User: The molybdopterin synthase sulfur carrier subunit, my bacterial target, ends in a glycine that carries sulfur for cofactor synthesis. An antibody Fv is modelled against that tail and the surface beside it.

Target: MATIRIPSTMRTLTRNQADVVIPGATVREVLANLDASYPGIGSKLLDERGAVRRYVNVFLNEDDIRALSELDTPVQDSDRLTLIPAMAGG

Starting Fv: VH: QVQLQQSGPRLVRPSQTLSLTCAISGDSISKTTVVWSWIRQSPSRGLEWLGRTYYRSVWLNDYAVSVKSRITVNPDTSRNQFTLQLNSVTPEDTALYYCARIKFSIENSDDYTFYWGQGTLVTVSS VL: QSALTQPASVSGSPGQSITISCTGTSSEIGDHDLVSWYQQHPDKAPKVLLYEVSNRPSGVSSRFSGSKSGNTASLTISGLQAEDQADYHCSSLDSNNLQVFGGGTKLTVL

Computed backbone of the complex, before any changes:
Amino acid sequence: MATIRIPSTMRTLTRNQADVVIPGATVREVLANLDASYPGIGSKLLDERGAVRRYVNVFLNEDDIRALSELDTPVQDSDRLTLIPAMAGG
Amino acid sequence: QVQLQQSGPRLVRPSQTLSLTCAISGDSISKTTVVWSWIRQSPSRGLEWLGRTYYRSVWLNDYAVSVKSRITVNPDTSRNQFTLQLNSVTPEDTALYYCARIKFSIENSDDYTFYWGQGTLVTVSS
Amino acid sequence: QSALTQPASVSGSPGQSITISCTGTSSEIGDHDLVSWYQQHPDKAPKVLLYEVSNRPSGVSSRFSGSKSGNTASLTISGLQAEDQADYHCSSLDSNNLQVFGGGTKLTVL
């Protein structure tokens, strides 16, 4: 189970929850399970190829997963994912 | 209060390197939720984003295609500042240069802030 | 050759509403909601008015609102006031997540 921080602009998709707890052993699994629990959020996070959309950042704790193993990055029960939409400056 | 204080020469000769510094007070340059950018403004081109530096386990950079071959943006964590270097300048590089801080807030309804430095007018002329 | 297209100028009278458009490609505007608007008074740095199309930072008047339809984002200023006379810039990300700006719009309050 990982805690996922939802950005304020997506919170209507998670019933106004800023933090949700979702199972998964990898970032890929956690995001798939997030979409299963909160339908519609997956299309804002992943493109049609199943990759993280270019304008979404995913942090595992303090690290951007693009600097790790991306969607295959392992996730542990104490881990925190943070979803951050890019602004025009990055 | 976060403040961005710019410094650097206001006149640069053609073919030389334009160098500017943005000093940060009230925040740490190493925050992972912040992006540090350079933007310039001229009457002929309007606002033009030049590049950014940010920390994601390592320091990363992205640069505008139009200047990518000539630009470097460097963090200086020991001085809590970041710099712009633009090589081989021409009069077309004459502009008002801004540094900027873009913060991603995830704790409240005010998720994004965008602070600009005071601006530095740089003239490229013989 | 601004990446995003804005009208060069707009005008309105106090109390009226005006709208400023910002048009780009699908990769710049249509496919995502990462559009920002900035207000710039003479001799001042720009100030963010809206981010993510329609969100106002703390301290920005509710007279400023934003929307997006297709490849066009819009800034609407209701209840126009003299201090609204300024330049307005839109911004977004290009297909490579690099920041791009519109050409700017000068608003005159008559």

How do they meet?

Advisor: All structures and binding effects here are model predictions, so experiments might show something different. HC and LC mark the binder's heavy and light chains, and numbering is sequential along each chain.

The light chain meets target Arg54, Tyr55 and the stretch from Pro85 to Ala88. The heavy chain touches target Ile84, Met87, Gly89 and the terminal Gly90, and forms a salt bridge with target Asp64.

User: LC Leu93, in CDR-L3, rests against target Ala86, Met87 and Ala88. Is binding lost with LC Leu93Gly?

Advisor: No, it's predicted to be preserved. Glycine keeps no steady contact, which suggests that the leucine's packing contributes little. The starting design remains the current lead.

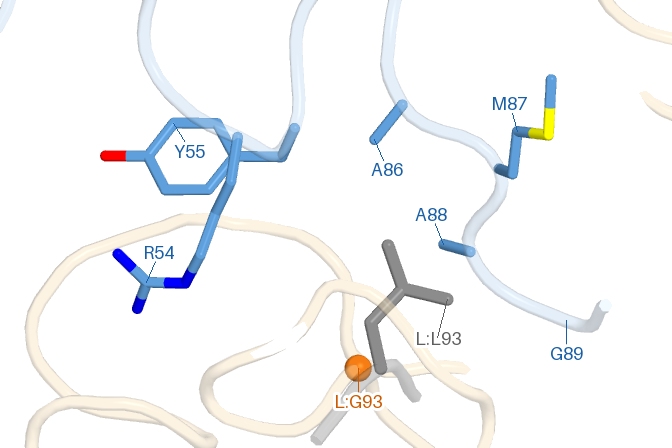
LC Leu93Gly is shown with the old side chain gray, the new residue orange and target residues, including Ala86, Met87 and Ala88, blue. Each close-up shows one of several predicted models, with close polar atoms joined by dashes; the discussion ignores those that don't recur across predictions.

User: HC Ser109, in CDR-H3, has no steady target contact. With HC Ser109Thr, is binding tightened or loosened?

Advisor: Tightened, by the look of the prediction. Threonine packs against Arg5 on a target strand, probably helped by its extra methyl group. HC Arg56 also ends up near the like-charged target Arg66. This candidate becomes the current lead.

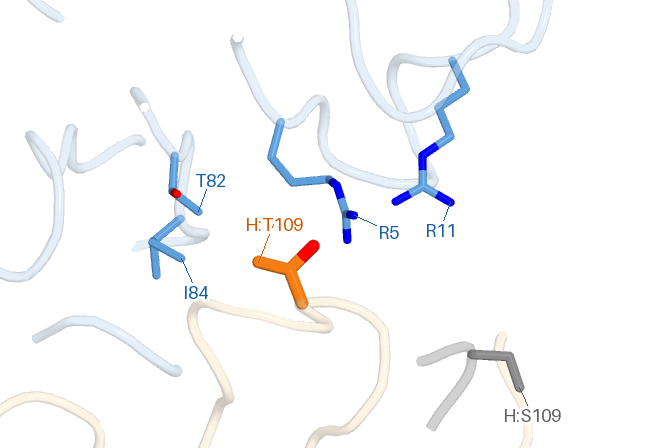
HC Ser109Thr is shown near target Arg5, Arg11, Thr82 and Ile84, with the old binder laid onto the new pose.

User: HC Arg56, in CDR-H2, touches target Phe59, forms the salt bridge with Asp64 and hydrogen-bonds to the Gly89 backbone. LC Gln99, in CDR-L3, has no steady contact. Where does HC Arg56Lys/LC Gln99Trp stand relative to the current lead?

Advisor: Behind it in predicted binding. Lysine still touches target Asp64 but loses the salt bridge and the other contacts. Tryptophan reaches target Ala88 and Gly89, while LC Glu52 loses a hydrogen bond to target Ser8. Losing arginine's polar network is a plausible cause, though the two mutations cannot be judged separately.

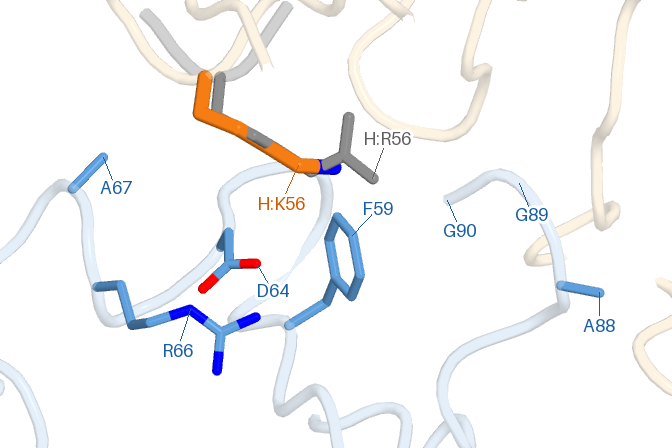
HC Arg56Lys is shown near target Phe59, Asp64, Arg66 and Gly89.

User: HC Ile106, in CDR-H3, lies against target Phe59 and Thr82. Weaker or stronger: the binder with HC Ile106Tyr?

Advisor: Weaker, as modelled. Tyrosine keeps only target Thr82, and neighbouring HC Phe104 also loses touch with target Phe59. The large, polar-tipped ring probably fits poorly on these strands.

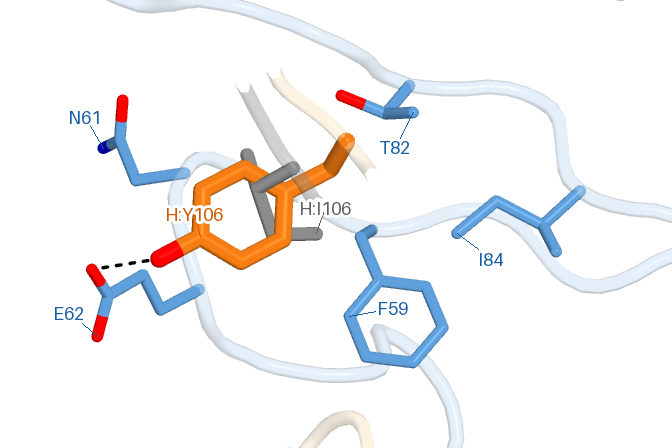
HC Ile106Tyr is shown beside target Phe59, Glu62, Thr82 and Ile84.

User: Does HC Ile106Leu, replacing that same isoleucine, strengthen or weaken the complex?

Advisor: It's predicted to strengthen it. Leucine keeps target Phe59 and Thr82 and adds Glu62 and Ile84. HC Thr109 also reaches target Ile84, although the bond from LC Glu52 to target Ser8 goes. Leucine and isoleucine are the same size, so the gain probably comes from branching farther from the backbone. This candidate is now the current lead.

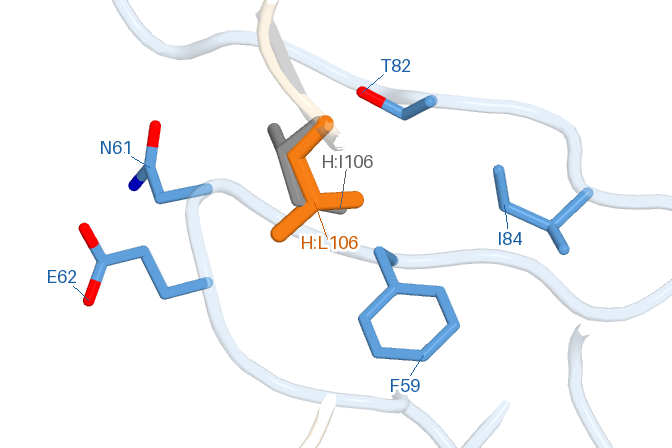
HC Ile106Leu is shown beside target Phe59, Glu62, Thr82 and Ile84.

User: HC Tyr54, in CDR-H2, touches the target's terminal Gly90. Is binding lost with HC Tyr54Asn?

Advisor: No, computed binding holds about steady. Asparagine makes no lasting contact, so the ring's touch on the tail seems dispensable. The current lead keeps tyrosine.

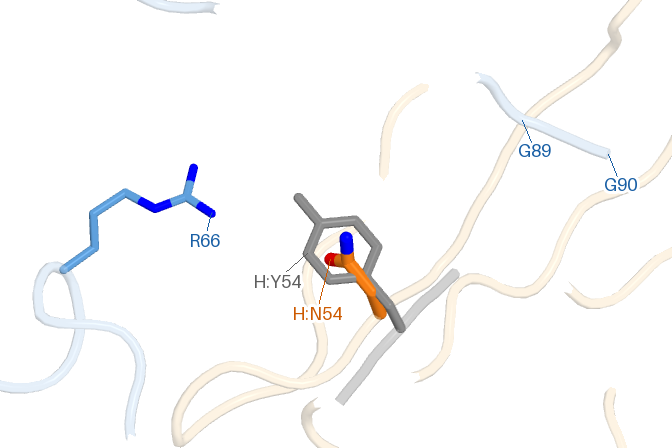
HC Tyr54Asn is shown near target Arg66, Gly89 and Gly90.

User: HC Arg56 still links target Phe59, Asp64 and Gly89. With HC Arg56Ile, is binding tightened or loosened?

Advisor: Greatly loosened, going by the prediction. No reliable pose emerges, so new contacts cannot be described. Isoleucine can offer neither a salt bridge nor a side-chain hydrogen bond, which may explain the drop.

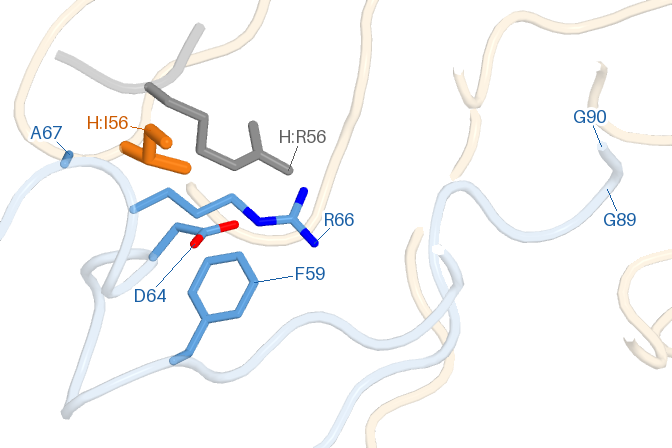
HC Arg56Ile is shown with target Phe59, Asp64, Arg66 and Gly89.

User: HC Tyr112, in CDR-H3, touches target Ala88, and LC Leu34, in CDR-L1, sits against target Tyr55, Pro85 and Ala86. Where does HC Tyr112Arg/LC Leu34Phe stand against the current lead?

Advisor: Far behind in predicted binding. Arginine touches target Met87 instead, while phenylalanine keeps leucine's partners. HC Asp110 gains a hydrogen bond to target Ser8, but LC His32 loses target Tyr55 and HC Thr109 loses target Arg5. A charge beside the nonpolar tail or crowding by the new ring could be responsible, and neither is tested alone.

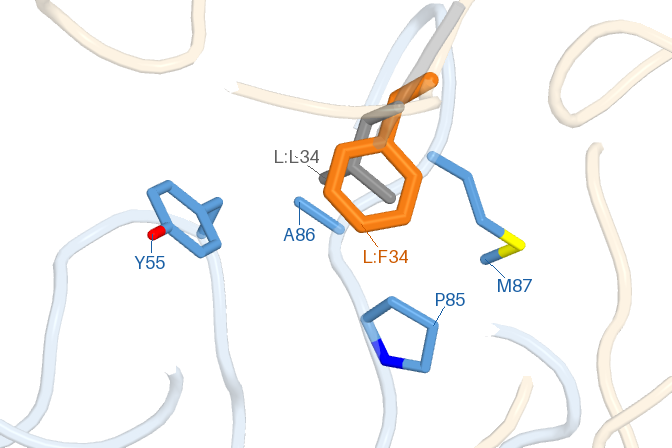
LC Leu34Phe is shown against target Tyr55, Pro85, Ala86 and Met87.

User: HC Ser57, in CDR-H2, only grazes target Ala67. Weaker or stronger: the binder with HC Ser57Asn?

Advisor: Neither, as computed. The longer asparagine rests more fully on that helical alanine, but this small contact apparently adds little. Serine stays.

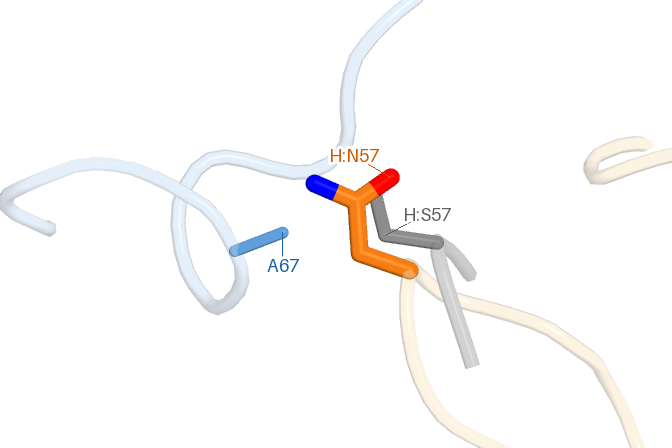
HC Ser57Asn is shown next to target Ala67.

User: HC Phe104, in CDR-H3, nestles among target Phe59, Ile84 and Ala88. Does HC Phe104Gly strengthen or weaken the complex?

Advisor: It weakens the modelled complex greatly. The pose shifts, glycine merely brushes target Pro85 and Met87, and HC Leu106 loses target Phe59 and Glu62. New contacts from HC Arg52 and LC Gln99 to the tail do not compensate. The ring probably anchors the loop on this hydrophobic patch.

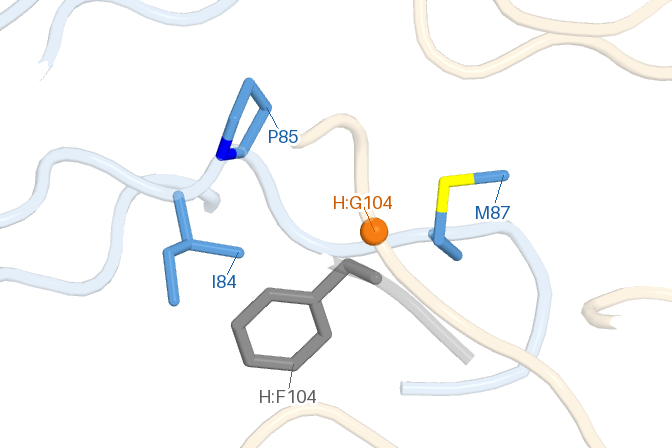
HC Phe104Gly is shown near target Ile84, Pro85 and Met87, with the old binder laid onto the new pose.

User: Is binding lost with HC Phe104Tyr, at the same patch?

Advisor: Yes, predicted binding declines, though less than with glycine. Tyrosine keeps target Ile84 but trades Phe59 and Ala88 for Met87, and HC Leu106 loses target Ile84. A ring seems to help, while the added hydroxyl probably disturbs its fit among nonpolar neighbours.

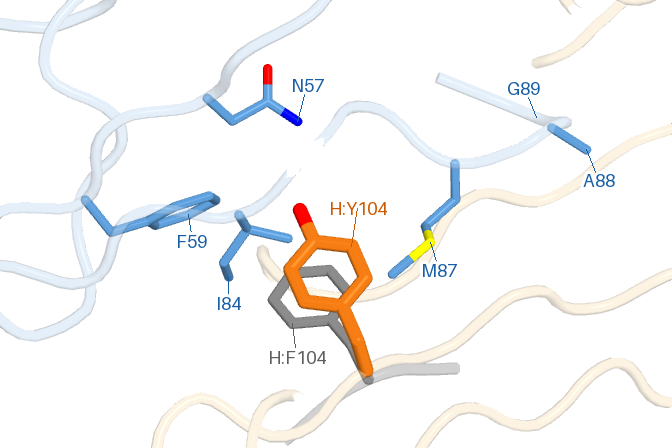
HC Phe104Tyr is shown among target Phe59, Ile84, Met87 and Ala88.

User: Back at HC Arg56, with its salt bridge to target Asp64, does HC Arg56Ser tighten or loosen binding?

Advisor: It loosens it, by the look of the model. Serine only skims target Asp64 and Ala67, and HC Leu106 slips off target Ile84. Together with the lysine and isoleucine candidates, this suggests that the position needs arginine's reach and its ability to bond with two partners at once.

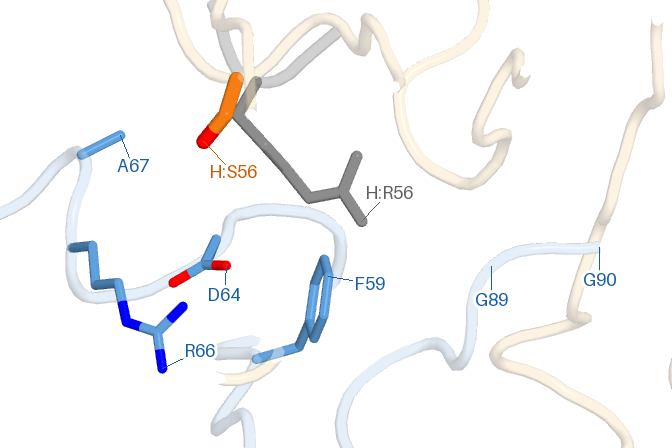
HC Arg56Ser is shown near target Phe59, Asp64, Ala67 and Gly89.

User: HC Asp111 and HC Thr113, both in CDR-H3, have no steady target contact. Where does HC Asp111Tyr/Thr113Ser stand relative to the current lead?

Advisor: Ahead of it in predicted binding. Neither new residue holds a contact, but HC Thr109 gives up target Ile84 and gains hydrogen bonds to target Arg11 and the Ile6 backbone. The pair may act indirectly by reshaping the loop, and neither mutation can take the credit alone. Both enter the current lead.

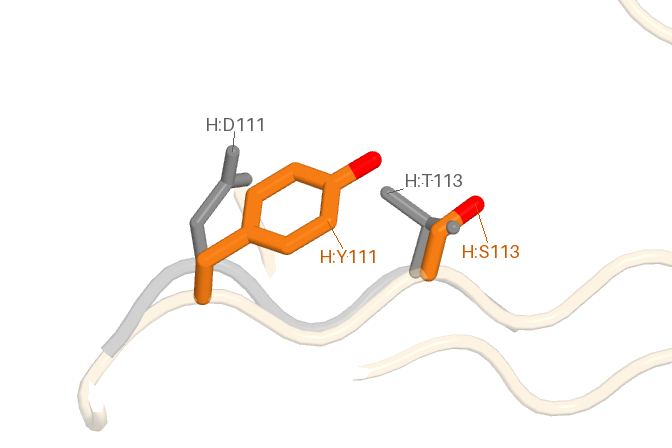
HC Asp111Tyr/Thr113Ser is shown with no target residue close enough to be drawn.

User: HC Val35, in CDR-H1, lightly touches target Ala88, Gly89 and Gly90. Weaker or stronger: the binder with HC Val35Trp?

Advisor: Weaker, according to the prediction. Tryptophan reaches target Met87, and HC Tyr54 gains a hydrogen bond to target Arg66. However, HC Thr109 loses its bond to target Ile6, LC Ser27 its bond to target Arg54, and LC His32 its contact with target Tyr55. The bulky ring may unsettle the wider interface.

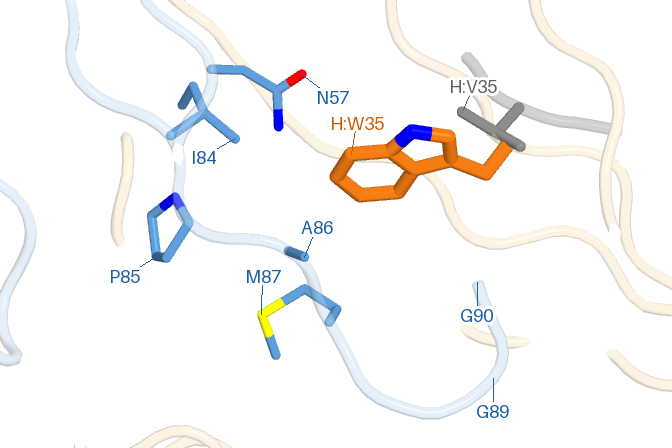
HC Val35Trp is shown near target Ile84, Met87, Gly89 and Gly90.

User: HC Phe114, in CDR-H3, makes no steady target contact. Does HC Phe114Glu strengthen or weaken the complex?

Advisor: It's expected to weaken it severely, and no trustworthy pose is found. Target contacts do not explain this. The phenylalanine may support the base of the loop, where a charge would be poorly tolerated.

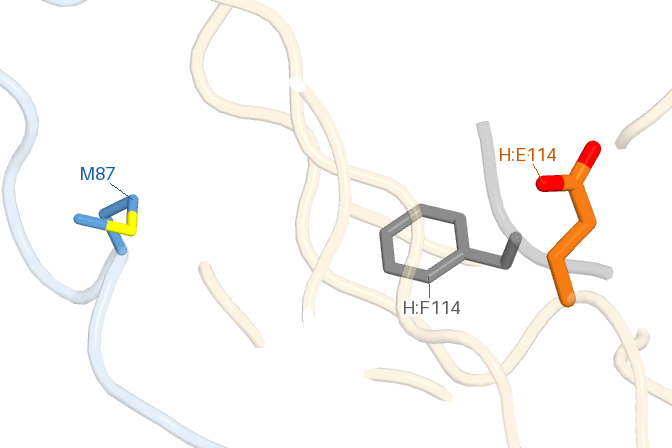
HC Phe114Glu is shown with target Met87.

User: Which candidate is best overall?

Advisor: The one carrying HC Ile106Leu/Ser109Thr/Asp111Tyr/Thr113Ser, with the light chain unchanged. Its predicted binding is far better than that of the starting design, and the interface is modelled with moderate confidence.

Its sequence: VH: QVQLQQSGPRLVRPSQTLSLTCAISGDSISKTTVVWSWIRQSPSRGLEWLGRTYYRSVWLNDYAVSVKSRITVNPDTSRNQFTLQLNSVTPEDTALYYCARIKFSLENTDYYSFYWGQGTLVTVSS VL: QSALTQPASVSGSPGQSITISCTGTSSEIGDHDLVSWYQQHPDKAPKVLLYEVSNRPSGVSSRFSGSKSGNTASLTISGLQAEDQADYHCSSLDSNNLQVFGGGTKLTVL

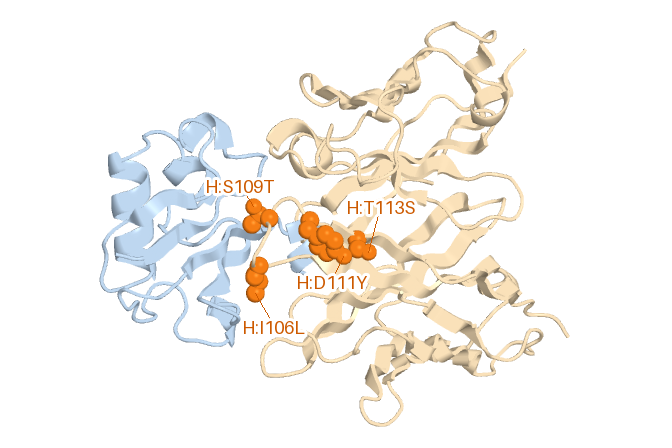
The whole complex is shown with the target pale blue, the binder pale orange and the side chains of HC Ile106Leu/Ser109Thr/Asp111Tyr/Thr113Ser as orange spheres.

User: What does this target want from a binder?

Advisor: The predictions favor nonpolar side chains on target Phe59 and Ile84, supplied by HC Phe104 and HC Leu106. Around that patch they favor HC Arg56, spanning target Asp64 and Gly89, and HC Thr109, which bonds to target Ile6 and Arg11 once HC Tyr111 and Ser113 are present. The light chain adds hydrogen bonds to target Arg54 and packing around Tyr55, though their worth is not tested in isolation.

HC Tyr54, HC Ser57 and LC Leu93 each tolerate the one replacement tried. The predictions argue against tyrosine at HC 104 or 106, glycine at HC 104, shorter side chains at HC 56, tryptophan's bulk at HC 35, glutamate at HC 114, and the pair HC Tyr112Arg/LC Leu34Phe.